# A nanobody interface on Leptotrichia phosphoserine phosphatase

Target, phosphoserine phosphatase from Leptotrichia: MNVYDFDKTIYDGDSTLDFYIFSIKRNLLLLRYFPKQFSGIILYHLKIINKERCKEFFFSFLNGIKNIDDEIKKFWERNEKKIKNWYLNQKNEKDVVISASPEWLLKSITNKLEINLIATKVDKRTGKFNSLNCYGNEKVKRFKEKFPNGEIENFYSDHHSDTPMFLISKNAWIVKGEKIEKWTDGKEQIK

Starting binder, a nanobody (VHH): QVQLVESGGGLVQAGGSLTLSCVASGRTFSKDAMGWFRQAPGKEREFVAAINGGGDATNYADSVKGRFTISRDDAKNTVYLQMNSLKPEETAVYYCAAAEGGLISRRPSSYDYWGQGTQVTVSS

Predicted complex (target, then binder):
Amino acid sequence: MNVYDFDKTIYDGDSTLDFYIFSIKRNLLLLRYFPKQFSGIILYHLKIINKERCKEFFFSFLNGIKNIDDEIKKFWERNEKKIKNWYLNQKNEKDVVISASPEWLLKSITNKLEINLIATKVDKRTGKFNSLNCYGNEKVKRFKEKFPNGEIENFYSDHHSDTPMFLISKNAWIVKGEKIEKWTDGKEQIK
Amino acid sequence: QVQLVESGGGLVQAGGSLTLSCVASGRTFSKDAMGWFRQAPGKEREFVAAINGGGDATNYADSVKGRFTISRDDAKNTVYLQMNSLKPEETAVYYCAAAEGGLISRRPSSYDYWGQGTQVTVSS
């Protein structure tokens, strides 16, 4: 099976940031959450909170959205065009997206693409984490839990933070915009 | 009333070529995904090829990769299937389909509109 990171890999940009901007443009009152979001950034840089807590402060704006399911639907109607063509050319029903992004955000688009999803479980109304961030080694753990006998033929990512997934894959690829290059550094280091 | 009408089918010898056309009417399909499917007698309808809205992404069944080419001409509201190096097992009724929303799908259930089909017969 082939496994893909989502943001900057098969989606052109950051889907969480795009959703936030989309939501603000539709309801400027959501800007009332900015003081909390900004305080989360400060506390993270001061090392008082971890990255997951910082993301929870950012996601506080979800409390201001009246119908989150409708907002997600409208968001993807507008943004599905940002799914990259190189992926559409090779997509297969057995494909797996594995992402640190919220499951509630990505589930709609992965259902439309008719593919599998592994992502961070976040409450879509409060922004509270219901699982560990699906990042680094946690991606490997989550993949093996869902596909205990699964073999990764090709893994695609834009960032070296996915080295744990790279190391369990037969082949791995670095994606930079529309360019796909063989990812070799980690395998040479496995020796 | 939305209609998809296929043409260009017929009898061809193995190794030969055909071009199928599908003309759409009753709606502008330039933003829709378009697909070709085929059904041999006694078999389920199977995916052949699809092209997204805008025409810059295509997807093919493994059995036809490198031999078949899907394309579209949105000014004529028409989608094409160029079939080269045809094999006898590719004898089937070929159907054109359209899906609202522009995303490619391999599943027949994802397509909202269907043509009546055109027969392609490949003789050995």
């Amino acid at each position: 099976m082939n496994v893909y990171d989502f943001d900057k890999t098969i989606y052109d940009g950051d889907s969480t940031l795009d959703f936030y901007i989309f939501s603000i443009k539709r309801n400027l009152l959501l800007l009332r959450y900015f003081p909390k979001q900004f305080s989360g950034i400060i506390l993270y840089h001061l090392k008082i909170i971890n990255k997951e807590r910082c993301k929870e402060f950012f996601f506080s704006f979800l409390n201001g959205i009246k119908n989150i399911d409708d907002e997600i639907k409208k968001f993807w109607e507008r943004n599905e065009k940002k799914i990259k063509n190189w992926y559409l050319n090779q997509k297969n029903e057995k494909d797996v997206v594995i992402s640190a992004s919220p499951e509630w955000l990505l589930k709609s688009i992965t259902n439309k693409l008719e593919i599998n999803l592994i992502a961070t479980k976040v409450d879509k109304r409060t922004g509270k984490f219901n699982s560990l961030n699906c990042y680094g080694n946690e991606k490997v753990k989550r993949f093996k839990e869902k596909f205990p006998n699964g073999e990764i033929e090709n893994f695609y990512s834009d960032h070296h933070s996915d080295t744990p997934m790279f190391l369990i894959s037969k082949n791995a690829w670095i994606v930079k915009g529309e360019k796909i290059e063989k990812w070799t550094d980690g395998k040479e280091q496995i020796k | 009333q939305v209609q998809l009408v296929e043409s260009g089918g017929g009898l061809v010898q193995a190794g030969g070529s055909l071009t199928l056309s599908c003309v759409a009417s009753g709606r502008t399909f330039s933003k829709d995904a378009m697909g070709w499917f085929r059904q041999a007698p006694g078999k389920e309808r199977e995916f052949v090829a699809a092209i997204n809205g805008g025409g810059d992404a295509t997807n093919y069944a493994d059995s036809v990769k490198g031999r078949f080419t899907i394309s579209r001409d949105d000014a004529k509201n028409t989608v094409y299937l160029q079939m080269n190096s045809l094999k006898p097992e590719e004898t089937a009724v070929y159907y054109c389909a359209a899906a609202e929303g522009g995303l490619i799908s391999r599943r027949p259930s994802s397509y909202d509109y269907w043509g009546q089909g055109t027969q392609v017969t490949v003789s050995s």

## The site and the starting contacts

Phosphoserine phosphatase removes the phosphate from phosphoserine in the last step of serine biosynthesis. No laboratory binding result informs this section: the structures and the effects of every replacement are computed, and whether any of these designs really binds is unknown. Binder residues are numbered sequentially along the chain, not by an antibody scheme.

The site is mostly polar and charged. Helices supply the target's E80, K81, N85, L88, N89, Q90, I109, K112 and L113, and loops supply I83, K91, N92, E93 and E114. L88, I109 and L113, with I83, are its greasy elements.

In the starting model, CDR2 of the binder covers N85 to K91. D56 hydrogen-bonds to N85 and packs against it, A57 rests on N85 and L88, the backbone of T58 hydrogen-bonds to N89, and the side chain of N59 hydrogen-bonds to the backbone of L88, N89 and K91. CDR3 covers the rest. L103 packs against E80, K112 and L113, while I104 packs on K91 and hydrogen-bonds to it through its backbone. S105 and S110 each hydrogen-bond to E114, and R107 forms a salt bridge with the same residue.

## The N59 contact and the length of CDR3

The first candidate carries N59T in CDR2 and S105T in CDR3. N59 holds the target backbone at L88, N89 and K91; S105 hydrogen-bonds to E114. The pair is computed to be strongly unfavorable, and the parent sequence stays as it was. The model finds no dependable placement for the variant, so new contacts cannot be read. Threonine lacks the amide of asparagine, which may matter at 59, but the two replacements are not separated.

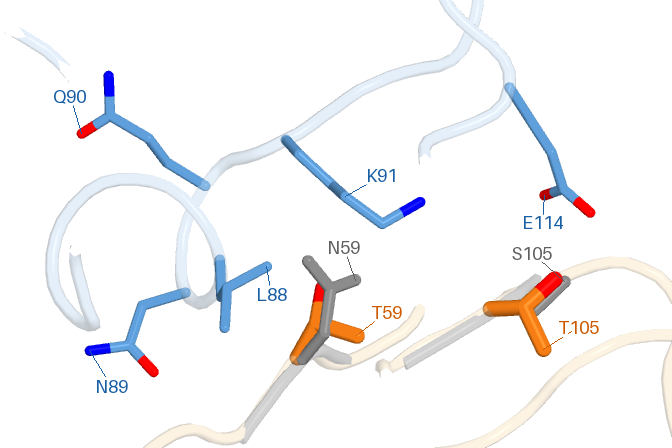
Close-up of N59T and S105T laid onto the parent's pose, with old side chains gray, new ones orange, and target residues L88, N89, Q90, K91 and E114 blue. Here and below, any dashes link polar atoms that lie close in one sampled model; the discussion ignores those that don't recur across predictions.

The next candidate combines G101D and R107K, both in CDR3. G101 only grazes the target's E80, whereas R107 packs on E114 and pairs with its charge. Computed binding goes down sharply, and neither replacement is kept. Again no trustworthy pose emerges. An aspartate at 101 would bring negative charge near the acidic E80, a possible cause, though the pair leaves the blame shared.

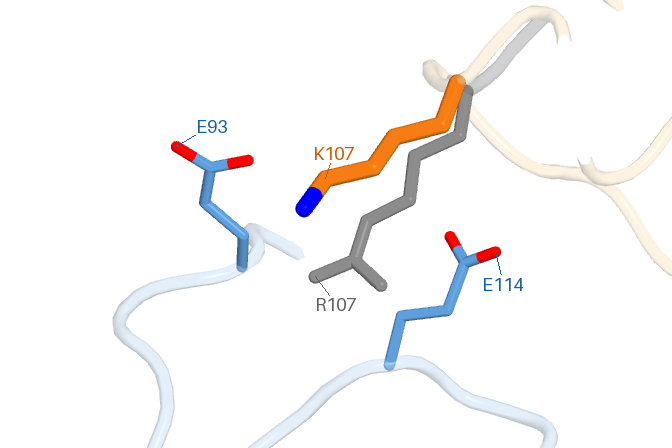
Close-up of R107K laid onto the parent's pose, with target residues E93 and E114.

L103P and R106I come together in another CDR3 candidate. L103 packs on E80, K112 and L113; R106 makes only slight contact with K91 and E114. The model rates this variant much less likely to bind, and the parent sequence is retained. Its placement is too uncertain to interpret. Proline is smaller and more rigid than leucine, and isoleucine gives up arginine's charge; either change could contribute.

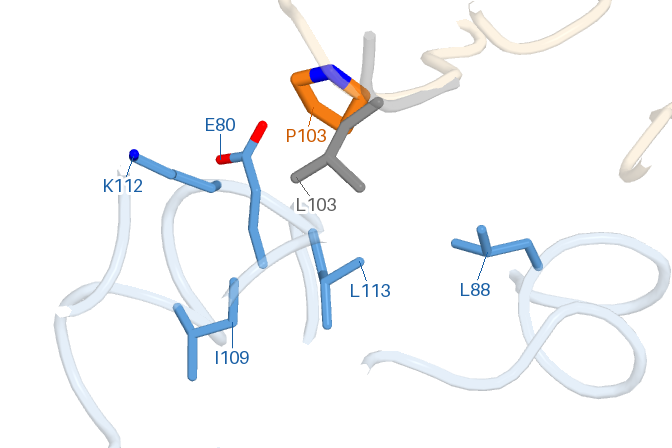
Close-up of L103P laid onto the parent's pose, with target residues E80, L88, I109, K112 and L113.

## N85, E80 and the middle of CDR3

D56T in CDR2 is paired with G102P in CDR3. D56 hydrogen-bonds to N85 and packs on it, while G102 has no steady contact with the target. The predicted effect is positive, and both replacements enter the parent sequence. T56 keeps the hydrogen bond to N85 but not the packing, and P102 now packs on E80. Threonine's hydroxyl can serve N85 without a charge, and proline offers a surface that glycine lacks; how the gain divides is unknown.

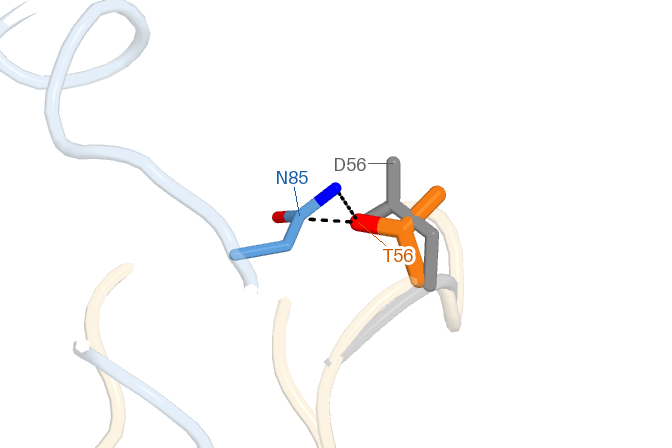
Close-up of D56T, with target residue N85.

N52F in CDR2 and R106K in CDR3 form the following candidate. N52 lies at the fringe of N85 and L88, and R106 at that of K91, N92 and E114. Together they are predicted to destabilize the complex severely, so the parent sequence does not change. The interface is not modelled with confidence. Phenylalanine is much bulkier than asparagine and may crowd position 52, but the share due to R106K is unresolved.

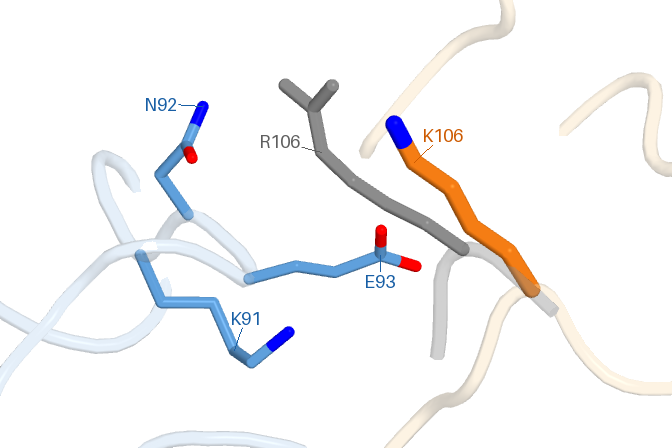
Close-up of R106K, with target residues K91, N92 and E93.

R106K appears again, now with S110T. R106 still has only light contact with K91, N92 and E114, and S110 hydrogen-bonds to E114. This candidate, too, is computed to be highly unfavorable and is set aside. No reliable pose is available. Both replacements preserve the general chemistry, charge at 106 and a hydroxyl at 110, so the contacts do not explain so large a loss.

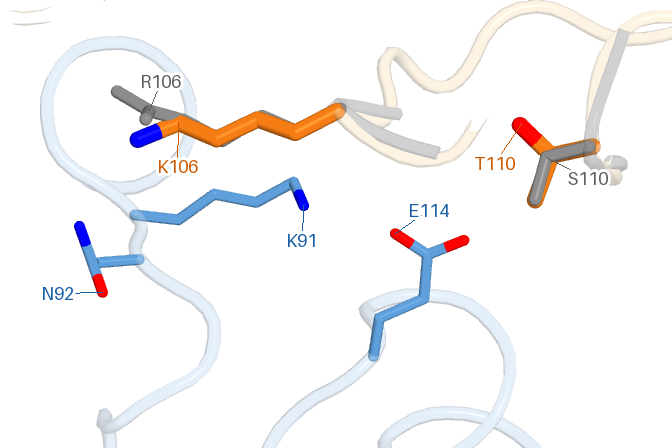
Close-up of R106K and S110T laid onto the parent's pose, with target residues K91, N92 and E114.

## CDR1 and the E80–K81 edge

A33G is a single replacement in CDR1, at a residue with no steady contact with the target. By the model, the variant is less likely to bind, and A33 remains. The pose is no longer confident. With no contact to lose, the cause is probably indirect: glycine is more flexible than alanine and could loosen the binder itself.

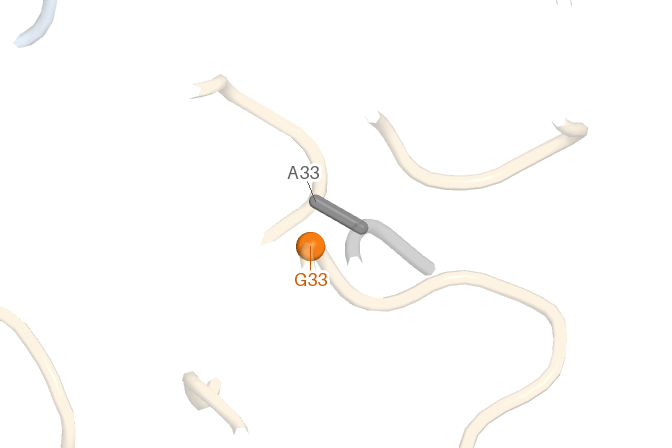
Close-up of A33G, with no target residue close enough to be drawn.

The next candidate pairs P102F with D112N, both in CDR3. P102 packs on E80; D112 has no steady target contact. Computed binding goes up, and F102 and N112 join the parent sequence. F102 packs on both E80 and K81, while N112 still stands clear of the target. The larger aromatic surface may help along this edge, but D112N changes too, and its contribution is not isolated.

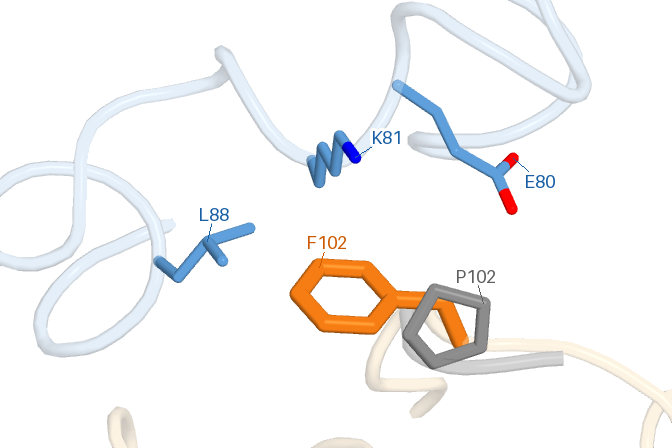
Close-up of P102F, with target residues E80, K81 and L88.

R107K is now tested alone. In this parent, R107 packs on E114. The predicted effect is close to nil, and the parent sequence keeps R107. K107 packs on E114 as well, and the likely reason for the tie is that lysine preserves the positive charge. This casts more suspicion on G101D in the earlier pair, without proving it, since the parent has changed.

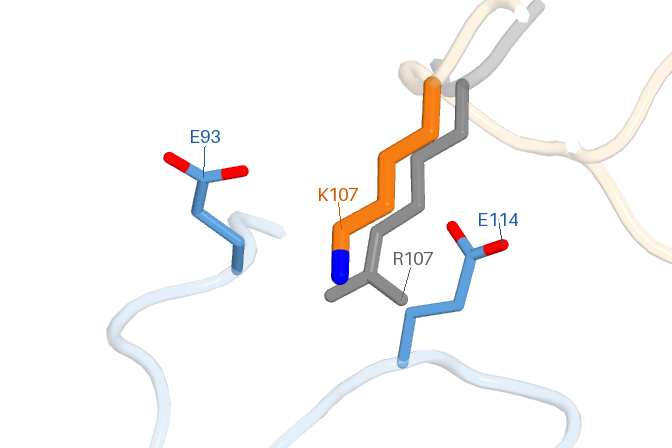
Close-up of R107K, with target residues E93 and E114.

T28D alters a CDR1 residue that makes no steady contact with the target. It is computed to be neutral, and T28 is kept. D28 makes no steady contact either, so the added negative charge probably sits too far from the site to matter much.

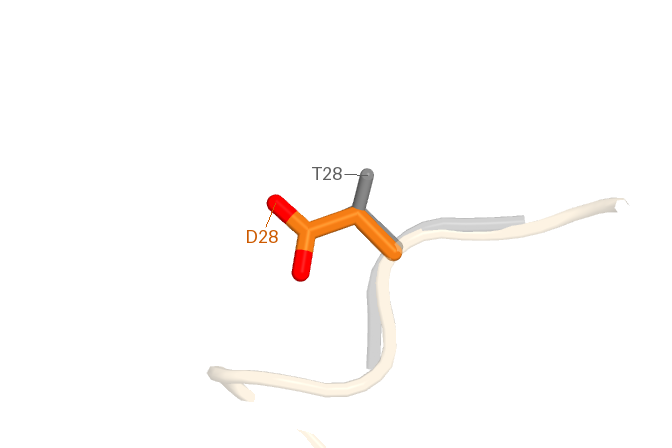
Close-up of T28D, with no target residue close enough to be drawn.

## CDR2 at N85 and CDR3 at E114

S110N changes the CDR3 residue that hydrogen-bonds to E114. The replacement is computed to be unfavorable, and S110 stays. N110 still hydrogen-bonds to E114, so the listed contacts do not account for the loss; asparagine's greater size may fit less comfortably here.

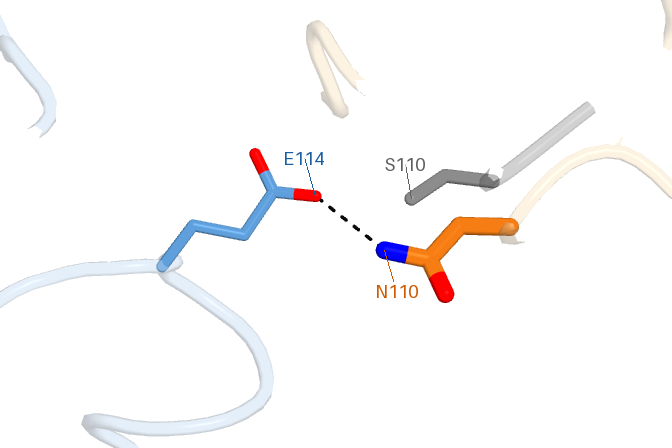
Close-up of S110N, with target residue E114.

T56Q and A57P are neighbors in CDR2. T56 hydrogen-bonds to N85, and A57 packs on N85 and L88. The combination is predicted to destabilize the complex strongly, leaving the parent sequence intact. Where the variant would sit is unclear. Glutamine is longer than threonine and proline is stiffer than alanine, so either could disturb this close-fitting stretch.

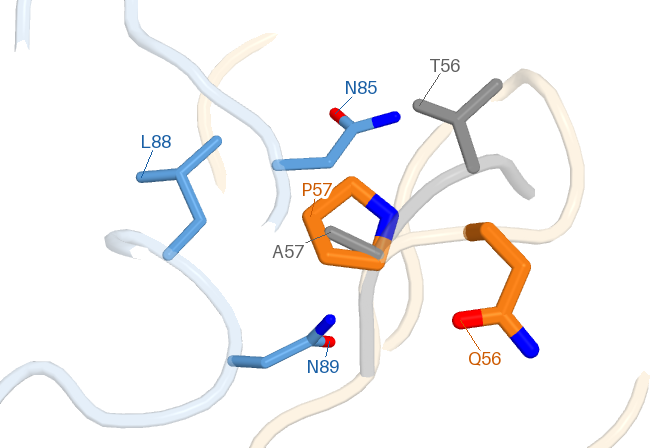
Close-up of T56Q and A57P, with target residues N85, L88 and N89.

S105R replaces a small CDR3 residue that hydrogen-bonds to E114. It is predicted to stabilize the complex, and R105 is carried forward. R105 gives up that hydrogen bond and packs on E114 instead; I104 also gains packing on L88, and the backbone of R107 a hydrogen bond to E114. The longer side chain probably helps by offering more surface to E114.

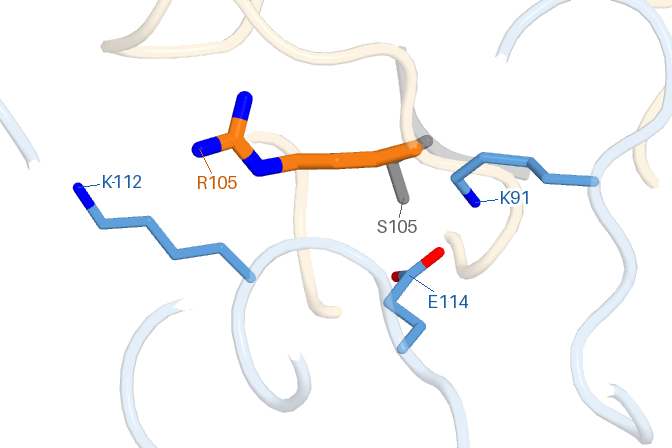
Close-up of S105R, with target residues K91, K112 and E114.

## From the E80 edge across to E93

T56S and F102G are combined next. T56 hydrogen-bonds to N85; F102 packs on E80 and K81, and its backbone hydrogen-bonds to E80. Computed binding is essentially unchanged, and neither replacement is adopted. S56 keeps the bond to N85, as its hydroxyl would allow, while G102 merely skims E80. The aromatic contacts may therefore be worth little, unless T56S offsets their loss.

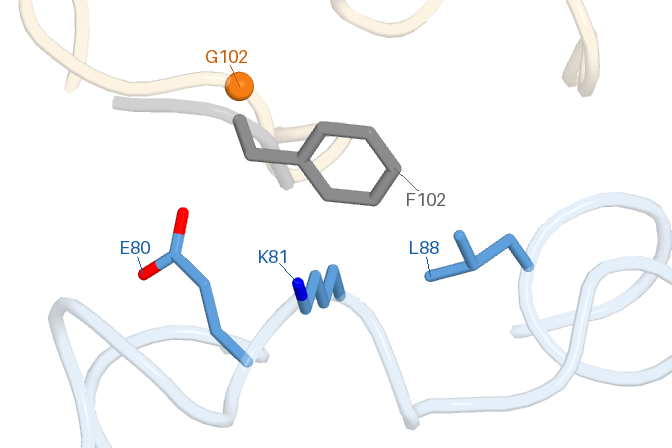
Close-up of F102G, with target residues E80, K81 and L88.

R105N returns to the residue that packs on E114. The model sees no real difference, and R105 stays. N105 still packs on E114 and adds hydrogen bonds to K91 and to the backbone of K112, while R107 gains a salt bridge with E114. Against this, F102 and R106 lose backbone hydrogen bonds to E80 and E114, and I104 its packing on L88. Gains and losses plausibly cancel.

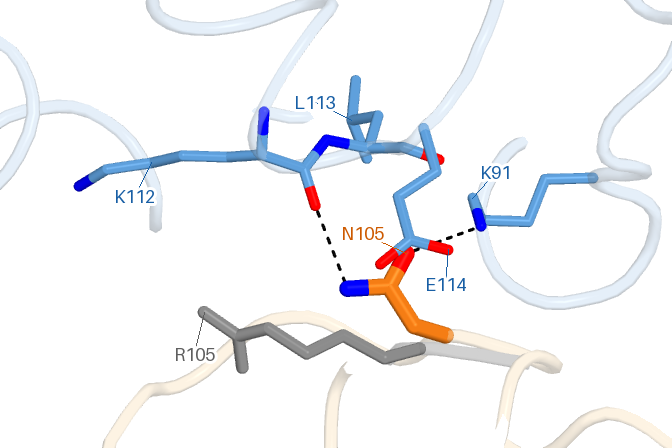
Close-up of R105N, with target residues K91, K112, L113 and E114.

N59D tests the CDR2 side chain that hydrogen-bonds to the backbone of L88, N89 and K91. Alone, it is computed to be highly unfavorable, and N59 is retained. D59 loses all three bonds and has only marginal contact with K91. A57 no longer packs on N85, and I104 loses both its packing on L88 and its backbone bond to K91. Exchanging a neutral amide for a negative charge probably removes the hydrogen bonding this spot needs.

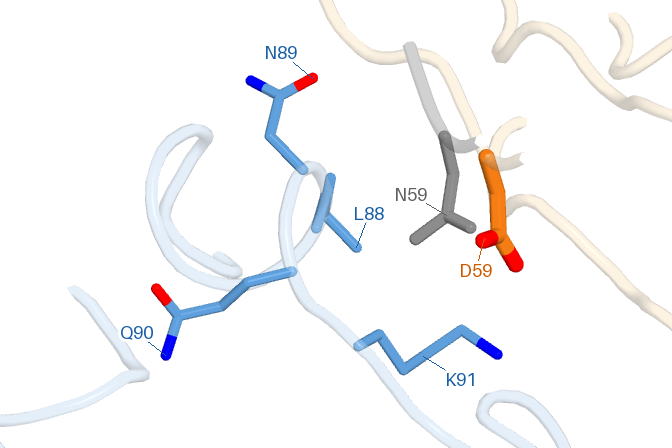
Close-up of N59D, with target residues L88, N89, Q90 and K91.

R105Y and R106H are adjacent in CDR3. R105 packs on E114; R106 packs on E93 in a salt bridge, and its backbone hydrogen-bonds to E114. The pair is more likely to bind, by the model, and both replacements enter the parent sequence. Y105 still packs on E114. The side chain of H106 hydrogen-bonds to K91, side chain and backbone alike, and packs on K91 and E93, while its backbone keeps the bond to E114. R107 gains a salt bridge with E93, though F102 loses its backbone bond to E80. Histidine's ability to hydrogen-bond beside K91, with R107 taking over the charge pairing, may explain the gain, which the two replacements share.

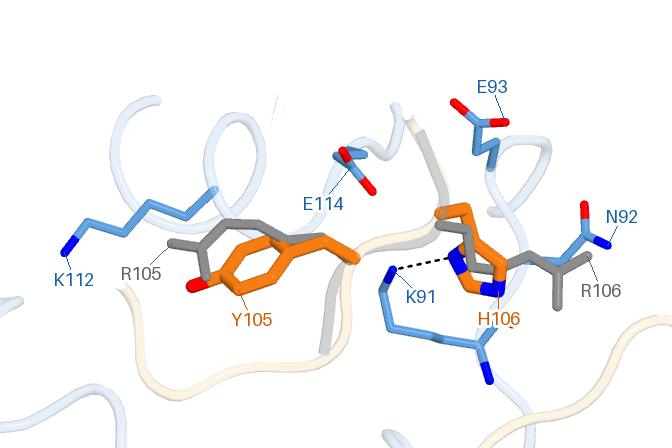
Close-up of R105Y and R106H, with target residues K91, N92, E93, K112 and E114.

This last parent sequence is the overall best, and is predicted to bind far better than the starting design. It differs by D56T, G102F, S105Y, R106H and D112N, and its modelled interface is confident.

Final design: QVQLVESGGGLVQAGGSLTLSCVASGRTFSKDAMGWFRQAPGKEREFVAAINGGGTATNYADSVKGRFTISRDDAKNTVYLQMNSLKPEETAVYYCAAAEGFLIYHRPSSYNYWGQGTQVTVSS

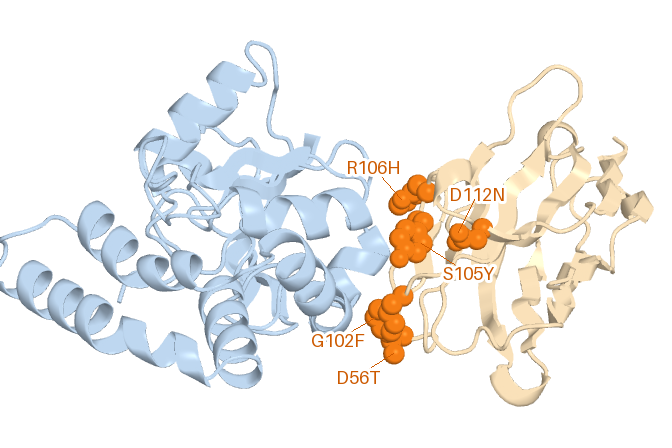
The whole final complex, target pale blue and binder pale orange, with the side chains that differ from the start as orange spheres.

## What this target wants from a binder

The predictions favor a CDR2 that reads N85 to K91 with small, neutral, polar groups. Position 59 is the clearest case: asparagine holds the target backbone, and aspartate alone is heavily penalized. Position 56 suits a short hydroxyl side chain facing N85. A small residue at 57 fits against N85 and L88; proline there fails only in company with T56Q, so that warning is tentative.

In CDR3, L103 supplies the greasy contact, reaching E80, I83, L88, K112 and L113 in the final model, and I104 adds to it at L88 and K91. L103P is best avoided, though it was tried only beside R106I. Position 105 favors a side chain large enough to pack on E114: arginine improves on serine, asparagine matches arginine, and tyrosine does well beside H106. At 106, histidine is favored in that same pairing, while lysine and isoleucine appear only in failing pairs. Position 107 calls for positive charge facing E93 and E114, and lysine serves about as well as arginine. Serine is preferred at 110 over the larger asparagine.

Position 102 is less settled. Proline and phenylalanine arrive with gains, yet glycine, alongside T56S, costs nothing visible. New negative charge near E80 looks risky, on the shared evidence of G101D. Finally, A33 deserves to be left alone despite touching nothing, whereas T28 tolerates change.